# Fitting a helical minibinder to a TfoX C-terminal domain

A surface that mixes hydrocarbon, backbone amides and charged side chains poses a chemical problem: a partner must cover the nonpolar parts while compensating any polar groups it takes out of water. The TfoX C-terminal domain-containing protein from Rhodobacterales presented such a surface to a 63-residue minibinder.

Target sequence: MPAGGTPVSSIRNLGPAFEQACVRAGIPDAETLRALGADAAYARLLAAGERPHFIAYYVLHMALQGRPWNDCKGAEKAALRRDFDAIKARQAPTPDAIPPDLSRFLRDIGLTR

Starting binder: PSPAEKRMLAILSILQNFFEKKIAQGEKVTFDDMFIEQKKYDGLLSFKAWDEVDDALEKYLDQ

Computed backbone of the complex, before any changes:
């Protein structure tokens, strides 16, 4: 039985895998997530090691507003893109370094030497 | 194309094939499905490359 708050995955469009990422970032429940808001929560996810994906950011934003993510379009989506880019820029840029085991994967499928 | 572009296109193709197969089987692609699949390749692409891949993948969400 869950102890404490409401699971993040109880929020429409958010599922167990996203919830686990939230837990790893110190966001254990929906109440904490809502208190942070989309921007602070997403920044915390990036700080905990999640790679930035615009889809994840705007799905989170829309989910916390209780809106279907398909409503995210036009000027609103453009504004969210600017917000996402700002959050991303505040993180130190991740180098395009590829760990050796991932380099082997790319070599196996013919994309690097 | 550059090695980085080839890598991006290959990963995009892998992800597109996965989601297209799921849709062809009559299944929906949820955000959690996309989050899981993207995470398998997160370390292989730069932030800029992921922007391009994500833009191309968006159409598969909740068809």
């Amino acid at each position: 039985m869950p102890a404490g708050g409401t699971p993040v995955s109880s929020i429409r469009n958010l599922g167990p895998a996203f919830e686990q990422a939230c837990v790893r970032a110190g966001i254990p429940d929906a109440e904490t997530l809502r208190a942070l808001g989309a921007d602070a929560a997403y920044a915390r996810l990036l700080a905990a090691g999640e790679r930035p994906h615009f889809i994840a950011y705007y799905v989170l934003h829309m989910a916390l507003q209780g809106r279907p993510w398909n409503d995210c379009k036009g000027a609103e989506k453009a504004a969210l893109r600017r917000d996402f880019d700002a959050i991303k820029a505040r993180q130190a840029p991740t180098p395009d370094a590829i760990p050796p085991d991932l380099s082997r994967f790319l070599r196996d499928i013919g994309l690097t030497r | 194309p550059s090695p980085a572009e080839k890598r991006m296109l290959a990963i995009l193709s892998i992800l597109q094939n996965f989601f297209e197969k799921k849709i062809a089987q009559g299944e929906k692609v949820t955000f959690d499905d996309m989050f899981i699949e993207q995470k398998k390749y997160d370390g292989l692409l730069s932030f800029k490359a992921w922007d391009e891949v994500d833009d191309a993948l968006e159409k598969y969400l909740d068809q």

All structures and effects described here were computed, and none was confirmed by experiment. Each step made substitutions in the binder that was the current lead, initially the starting design, and was judged against it.

## 1. Phe35Ala + Gln38Tyr

In the binder's second helix, Phe35 lay against target Ala17, Phe18 and Ala21, and Gln38 against target His53. The sequence containing Phe35Ala + Gln38Tyr was predicted to bind much more loosely and was dropped. Tyr38 still met the target histidine, but Ala35 made no lasting contact and the binder shifted. A methyl group probably could not cover the nonpolar patch that the ring had occupied.

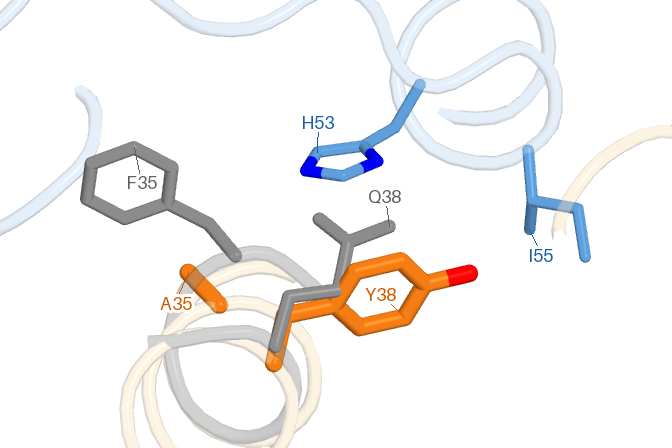
Phe35Ala + Gln38Tyr near target His53 and Ile55, with the old binder overlaid on the new pose, old side chains gray, new ones orange and target residues blue. Throughout, dashed lines are the polar contacts of just the one model drawn; the description keeps to bonds found in a majority of the models.

## 2. Arg7Lys + Phe35Trp + Leu44Phe + Glu58Thr

Binder Arg7 touched target Leu106, Phe35 covered its nonpolar patch, and loop residue Leu44 met target Leu102, Phe105 and Leu106. Glu58, in the third helix, packed against target Ile55 and Tyr58, hydrogen-bonded to that tyrosine and paired with target Lys77. Together, the substitutions hurt predicted binding and were discarded. Trp35 additionally reached target Glu50 and Ala56, and Lys7 moved to target Leu102. However, Phe44 retained only target Phe105, and Thr58 lost both polar interactions, which may have outweighed the tryptophan's wider coverage.

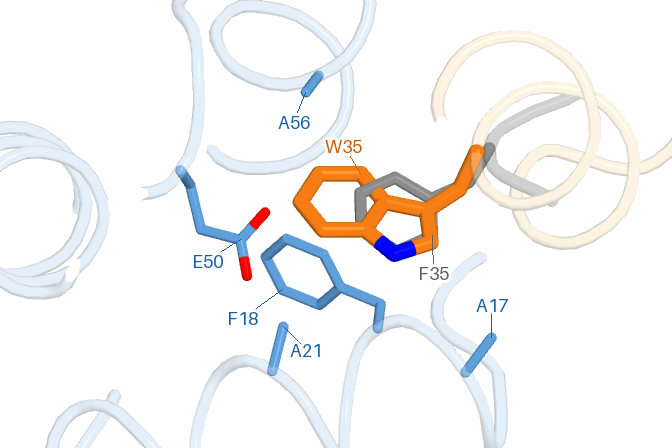
Phe35Trp with target Ala17, Phe18, Ala21, Glu50 and Ala56.

## 3. Phe31Ile + Asp32Ser + Ile36Thr + Gly43Tyr

Binder Phe31 sat among target Leu14, Phe18, Ile55, Ala56 and Val59. Asp32 hydrogen-bonded to the target backbone at Ala17 and Phe18, Ile36 touched target Ala17, and Gly43 grazed target Ala97 and Ile98. Computationally, this variant compared unfavorably with the current lead, which stayed. Ile31 reached only target Val59, while Ser32 and Thr36 made glancing contacts. Tyr43 gained a hydrogen bond to the target Gly49 backbone, apparently too little compensation for an underfilled pocket and the lost carboxylate.

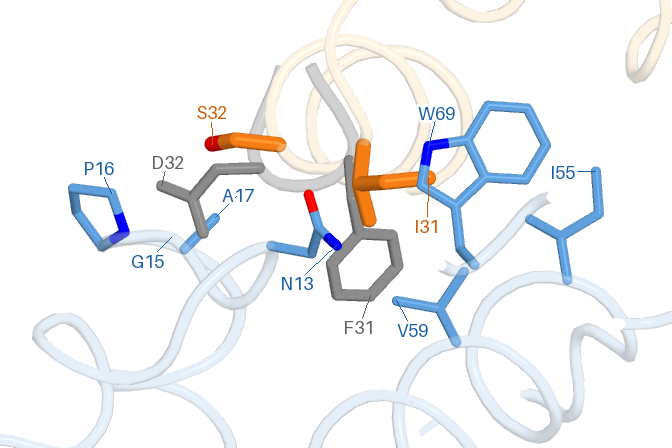
Phe31Ile + Asp32Ser with target Gly15, Pro16, Ala17 and Val59.

## 4. Lys6Ser + Gln38Arg

Binder Lys6, in the first helix, brushed target Leu111, while Gln38 rested on target His53. Under Lys6Ser + Gln38Arg, the modelled interface became weaker, and neither change was kept. Ser6 had no steady partner, and Arg38 still met the target histidine. Elsewhere, binder Phe31 lost target Ile55 and binder Asp51 lost target Lys88, but other contacts formed, leaving the cause unclear.

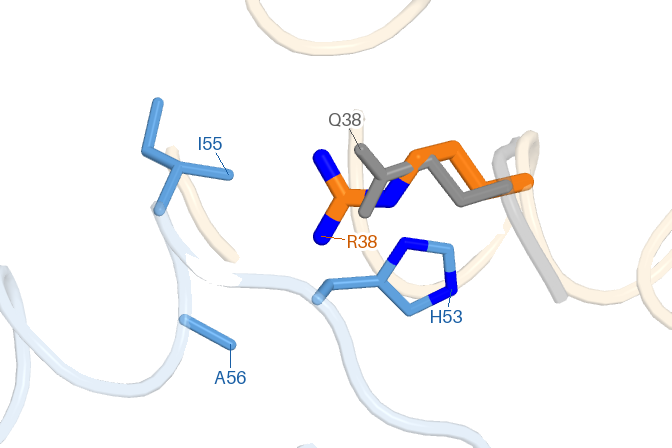
Gln38Arg beside target His53, Ile55 and Ala56.

## 5. Phe31Tyr + Gly43Glu

Binder Phe31 occupied the hydrophobic pocket, and Gly43 lay at the interface's edge. The Phe31Tyr + Gly43Glu variant was predicted to bind far worse and was set aside. Tyr31 kept its pocket neighbors except target Leu14, while Glu43 only skimmed target Arg51 and Ala97. Burying a hydroxyl among nonpolar groups may have been costly, although replacing a flexible loop glycine could also have contributed.

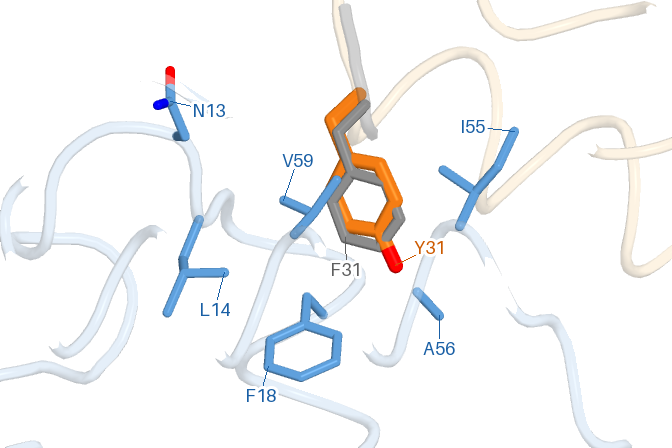
Phe31Tyr among target Leu14, Phe18, Ile55, Ala56 and Val59.

## 6. Asp54Glu + Leu61Lys

In the binder's third helix, Asp54 hydrogen-bonded to target His53, and Leu61 leaned on target Trp69. Asp54Glu + Leu61Lys left computed binding about the same, so the current lead remained. Glu54 preserved the hydrogen bond. Lys61 kept the tryptophan contact and added hydrogen bonds to target Tyr58, Asn70 and Cys72, but approached the like charge of target Lys77. Repulsion and the cost of shedding water may have cancelled the gains.

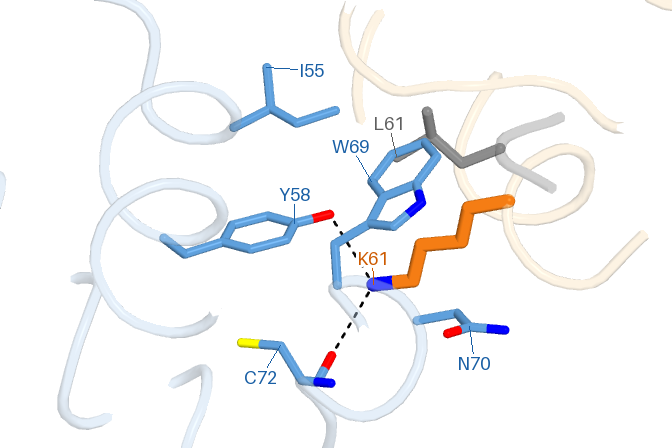
Leu61Lys with target Tyr58, Trp69, Asn70 and Cys72.

## 7. Pro1Gln + Asp32Glu + Ile36Asn + Gln38Thr

Binder Pro1 had no steady partner, Asp32 bonded to the target backbone at Ala17 and Phe18, Ile36 touched target Ala17, and Gln38 met target His53. The sequence containing all four substitutions was predicted to bind more tightly and became the current lead. Glu32 added a backbone hydrogen bond at target Gly15. Amide groups at the start of a helix suit a carboxylate, and the longer side chain may have reached them better. Thr38 hydrogen-bonded to target Arg51, which also gained a salt bridge to binder Asp54. Asn36 kept the alanine contact and Gln1 remained free. No single change could be credited.

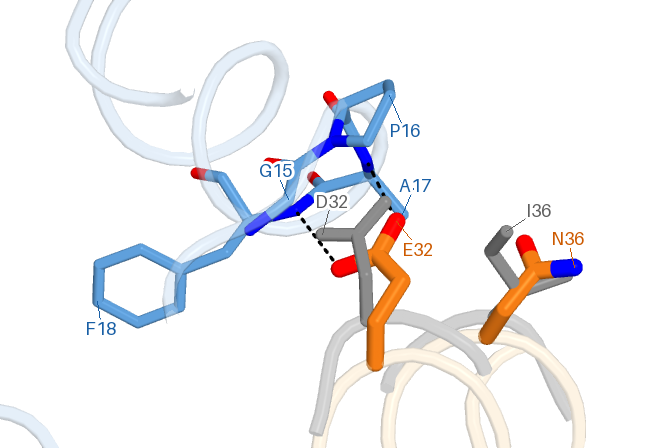
Asp32Glu + Ile36Asn against target Gly15, Pro16, Ala17 and Phe18.

## 8. Phe18His + Asp51Glu

Binder Phe18 made no lasting target contact, whereas binder Asp51 formed salt bridges with target Arg81 and Lys88. The two substitutions helped predicted binding and were carried forward. His18 also lacked a partner, and Glu51 paired only with target Arg81. Better geometry in that remaining ion pair was possible, but the contacts did not explain the gain.

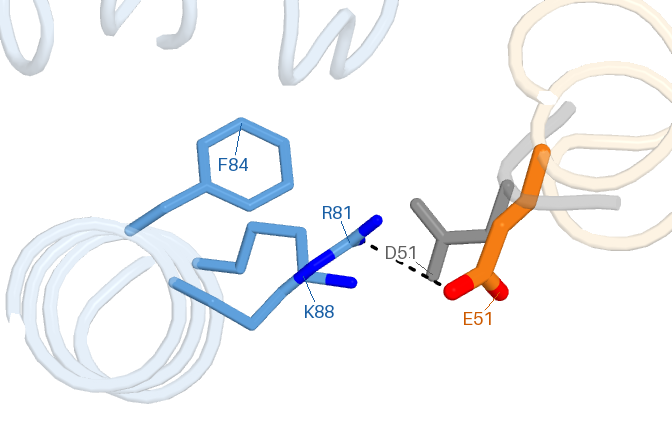
Asp51Glu near target Arg81, Phe84 and Lys88.

## 9. Glu20Asp + Asp55Glu

Binder Glu20 had no steady target contact, and binder Asp55 paired with target Arg81. Computationally, the variant compared favorably with the current lead and replaced it. Neither new side chain held onto the target, yet binder Phe31 gained packing against target Trp69, and binder Leu61 a backbone hydrogen bond to it. The benefit may have come indirectly, through how the binder settled.

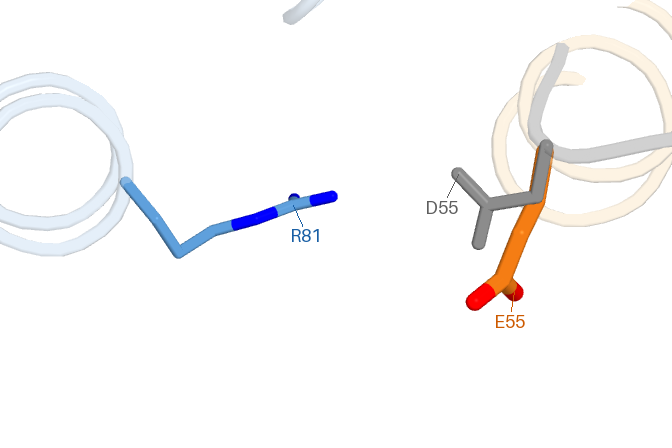
Asp55Glu near target Arg81.

## 10. Lys6Ile + Ala24Lys + Glu32Gln + Glu51Asp

Binder Lys6 and Ala24 lacked steady partners, Glu32 bonded to the target backbone, and Glu51 paired with target Arg81. Under these substitutions, the modelled interface became far weaker, and the current lead stayed. Ile6 and Lys24 remained free. Gln32 lost the backbone hydrogen bonds, while Asp51 regained target Lys88 but lay near the like charge of target Asp85. Neutralizing position 32 was a plausible cause, since an amide is a weaker acceptor than a carboxylate.

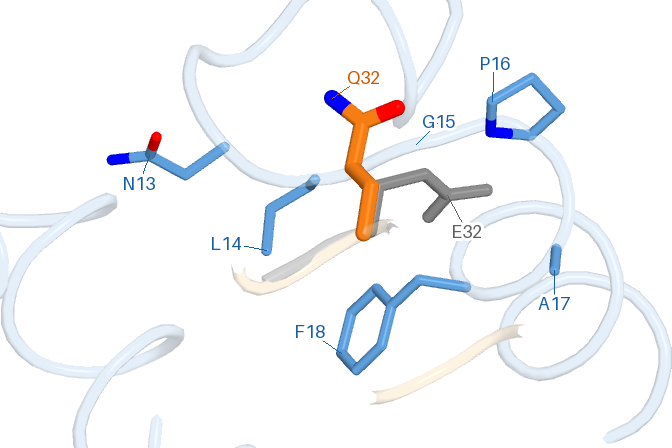
Glu32Gln beside target Gly15, Pro16, Ala17 and Phe18.

## 11. Arg7Lys + Ile14Val + Asn36Asp + Asp54Glu

Binder Arg7 grazed target Ile98 and Leu102, Ile14 touched target Ile109, Asn36 met target Ala17, and Asp54 paired with target Arg51. This variant was predicted to bind much worse and was dropped. Its placement on the target was too uncertain for contacts to be read, so these chemically modest changes offered no identifiable cause.

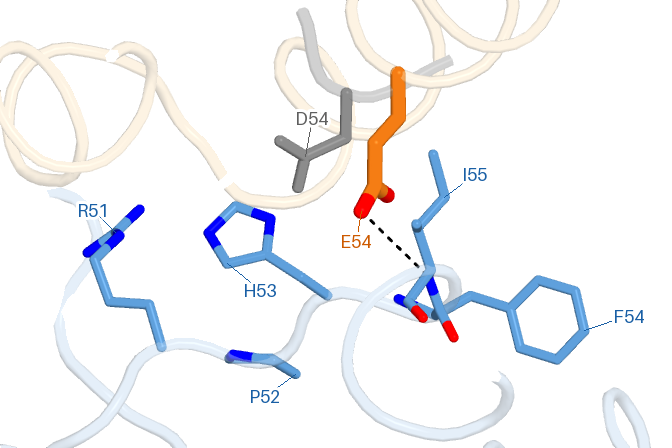
Asp54Glu near target Arg51, His53 and Ile55.

## 12. Asp42Ser + Glu58Thr

Binder loop residue Asp42 paired with target Arg51 while lying near target Glu50, and binder Glu58 bonded to target Tyr58 and Lys77. Asp42Ser + Glu58Thr greatly weakened computed binding and was not kept. Ser42 met the arginine through packing and a backbone hydrogen bond, and Thr58 merely packed against target Phe54 and Ile55. Losing the salt bridges probably mattered, and part of binder Glu32's backbone bonding disappeared too.

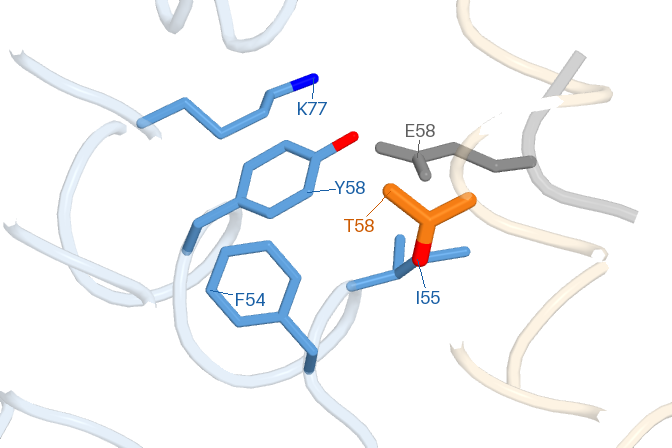
Glu58Thr with target Phe54, Ile55, Tyr58 and Lys77.

## 13. Arg7Trp + Phe31Gln

Binder Arg7 skimmed target Ile98 and Leu102, while Phe31 lay among target Phe18, Ile55, Ala56, Val59 and Trp69. The sequence containing Arg7Trp + Phe31Gln was predicted to bind far more loosely and was discarded. Trp7 spread over target Pro99, Leu102 and Phe105, but Gln31 retained only target Val59. Like the isoleucine and tyrosine variants, this suggested a pocket needing both a ring's bulk and nonpolar character.

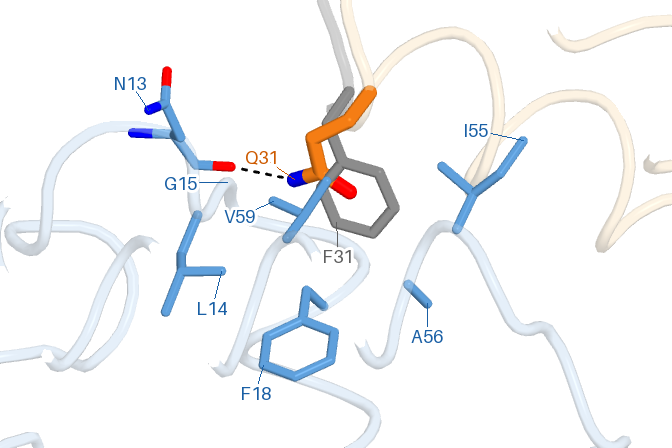
Phe31Gln near target Phe18, Ile55, Ala56 and Val59.

## 14. Glu32Met + Gly43Trp

Binder Glu32 bonded to the target backbone at Gly15, Ala17 and Phe18, and Gly43 brushed target Ala97 and Pro99. The substitutions hurt predicted binding, leaving the current lead in place. Met32 packed along that backbone and against target Leu14 without hydrogen bonding, and Trp43 only grazed target Leu102. Nonpolar contact seemed an incomplete replacement for the carboxylate.

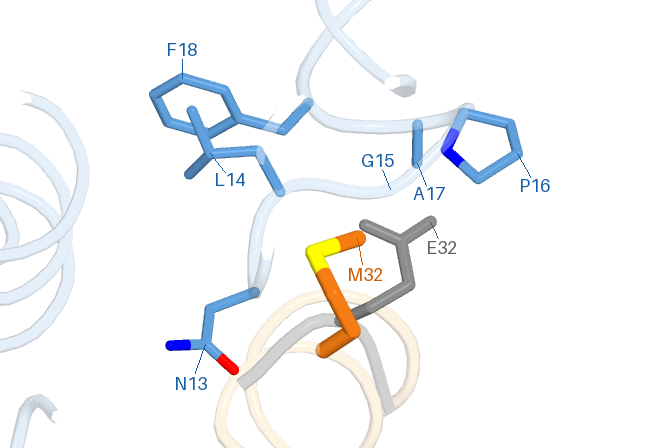
Glu32Met against target Leu14, Gly15, Ala17 and Phe18.

## 15. Arg7Val + Glu51Ala

Binder Arg7 lightly touched target Ile98 and Leu102, and binder Glu51 paired with target Arg81. Computationally, the variant compared very unfavorably with the current lead and was set aside. Val7 packed against target Leu106, but Ala51 had no partner. The lost salt bridge was a likely cost, though its effect was not isolated.

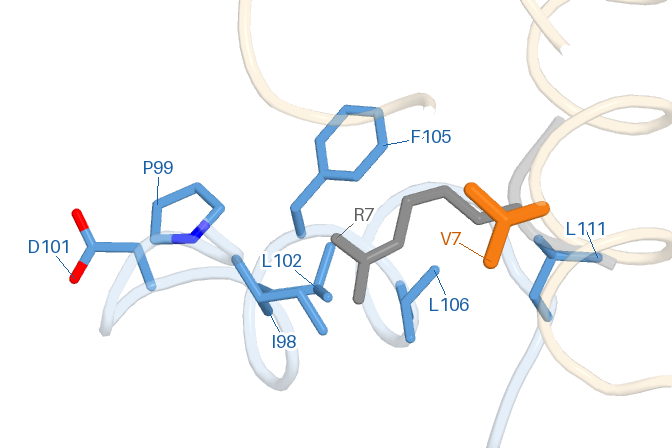
Arg7Val near target Ile98, Leu102, Phe105 and Leu106.

## 16. Gln1Pro + Glu32Asp + Thr38Gln + Glu55Asp

Binder Gln1 and Glu55 had no steady partners, Glu32 bonded to the target backbone, and Thr38 to target Arg51. With these starting residues restored, the modelled interface became much weaker, and the reversions were dropped. Pro1 stayed free, Asp32 and Gln38 preserved the hydrogen bonds, and Asp55 regained target Arg81. Reach at position 32 therefore could not readily explain the result. Binder Phe31's packing and Leu61's backbone bond with target Trp69, both gained in step 9, were lost, hinting that they mattered.

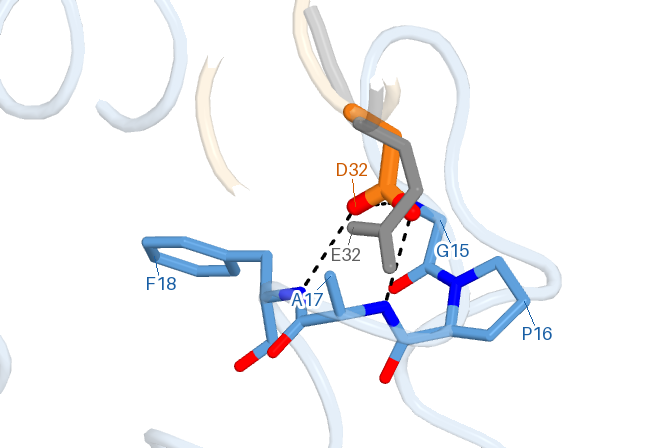
Glu32Asp beside target Gly15, Pro16, Ala17 and Phe18, with the old binder overlaid on the new pose.

## The resulting design

The best design overall emerged from step 9 and carried Pro1Gln + Phe18His + Glu20Asp + Asp32Glu + Ile36Asn + Gln38Thr + Asp51Glu + Asp55Glu. It was predicted to bind far better than the starting binder, with a confidently modelled interface.

Final binder: QSPAEKRMLAILSILQNHFDKKIAQGEKVTFEDMFNETKKYDGLLSFKAWEEVDEALEKYLDQ

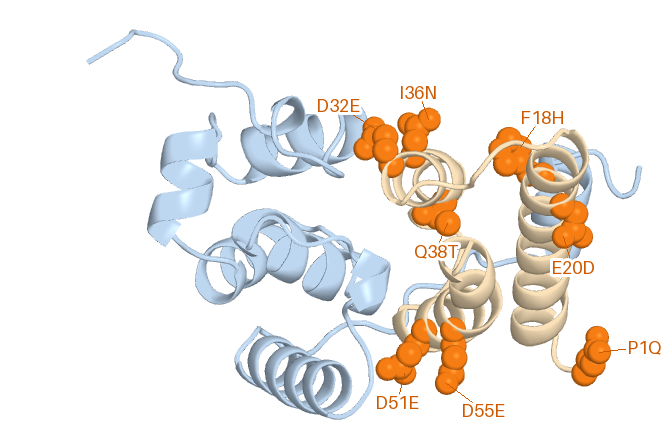
The final complex, with the target pale blue, the binder pale orange and side chains that differ from the start as orange spheres.

## What the target asked of a binder

The predictions favored a nonpolar core bordered by acidic side chains, although grouped substitutions left each position's share uncertain. Binder position 31 was best served by phenylalanine in the pocket around target Phe18, Ile55 and Val59, and position 35 by an aromatic ring over target Ala17 and Ala21. Binder Leu61 covered target Trp69, with Ile14, Leu44, Phe47 and Trp50 extending the packing.

Around that core, the favored binder placed a carboxylate, preferably glutamate, at position 32 against the target backbone. Binder Thr38, Asp42 and Asp54 engaged target Arg51, binder Glu51 paired with target Arg81, and binder Glu58 met target Tyr58 and Lys77. The predictions argued against smaller or more polar residues at 31, alanine at 35, and loss of the charge at 32, 42, 51 or 58. Added bulk at 7 or 43 never rescued a variant that had disturbed these anchors.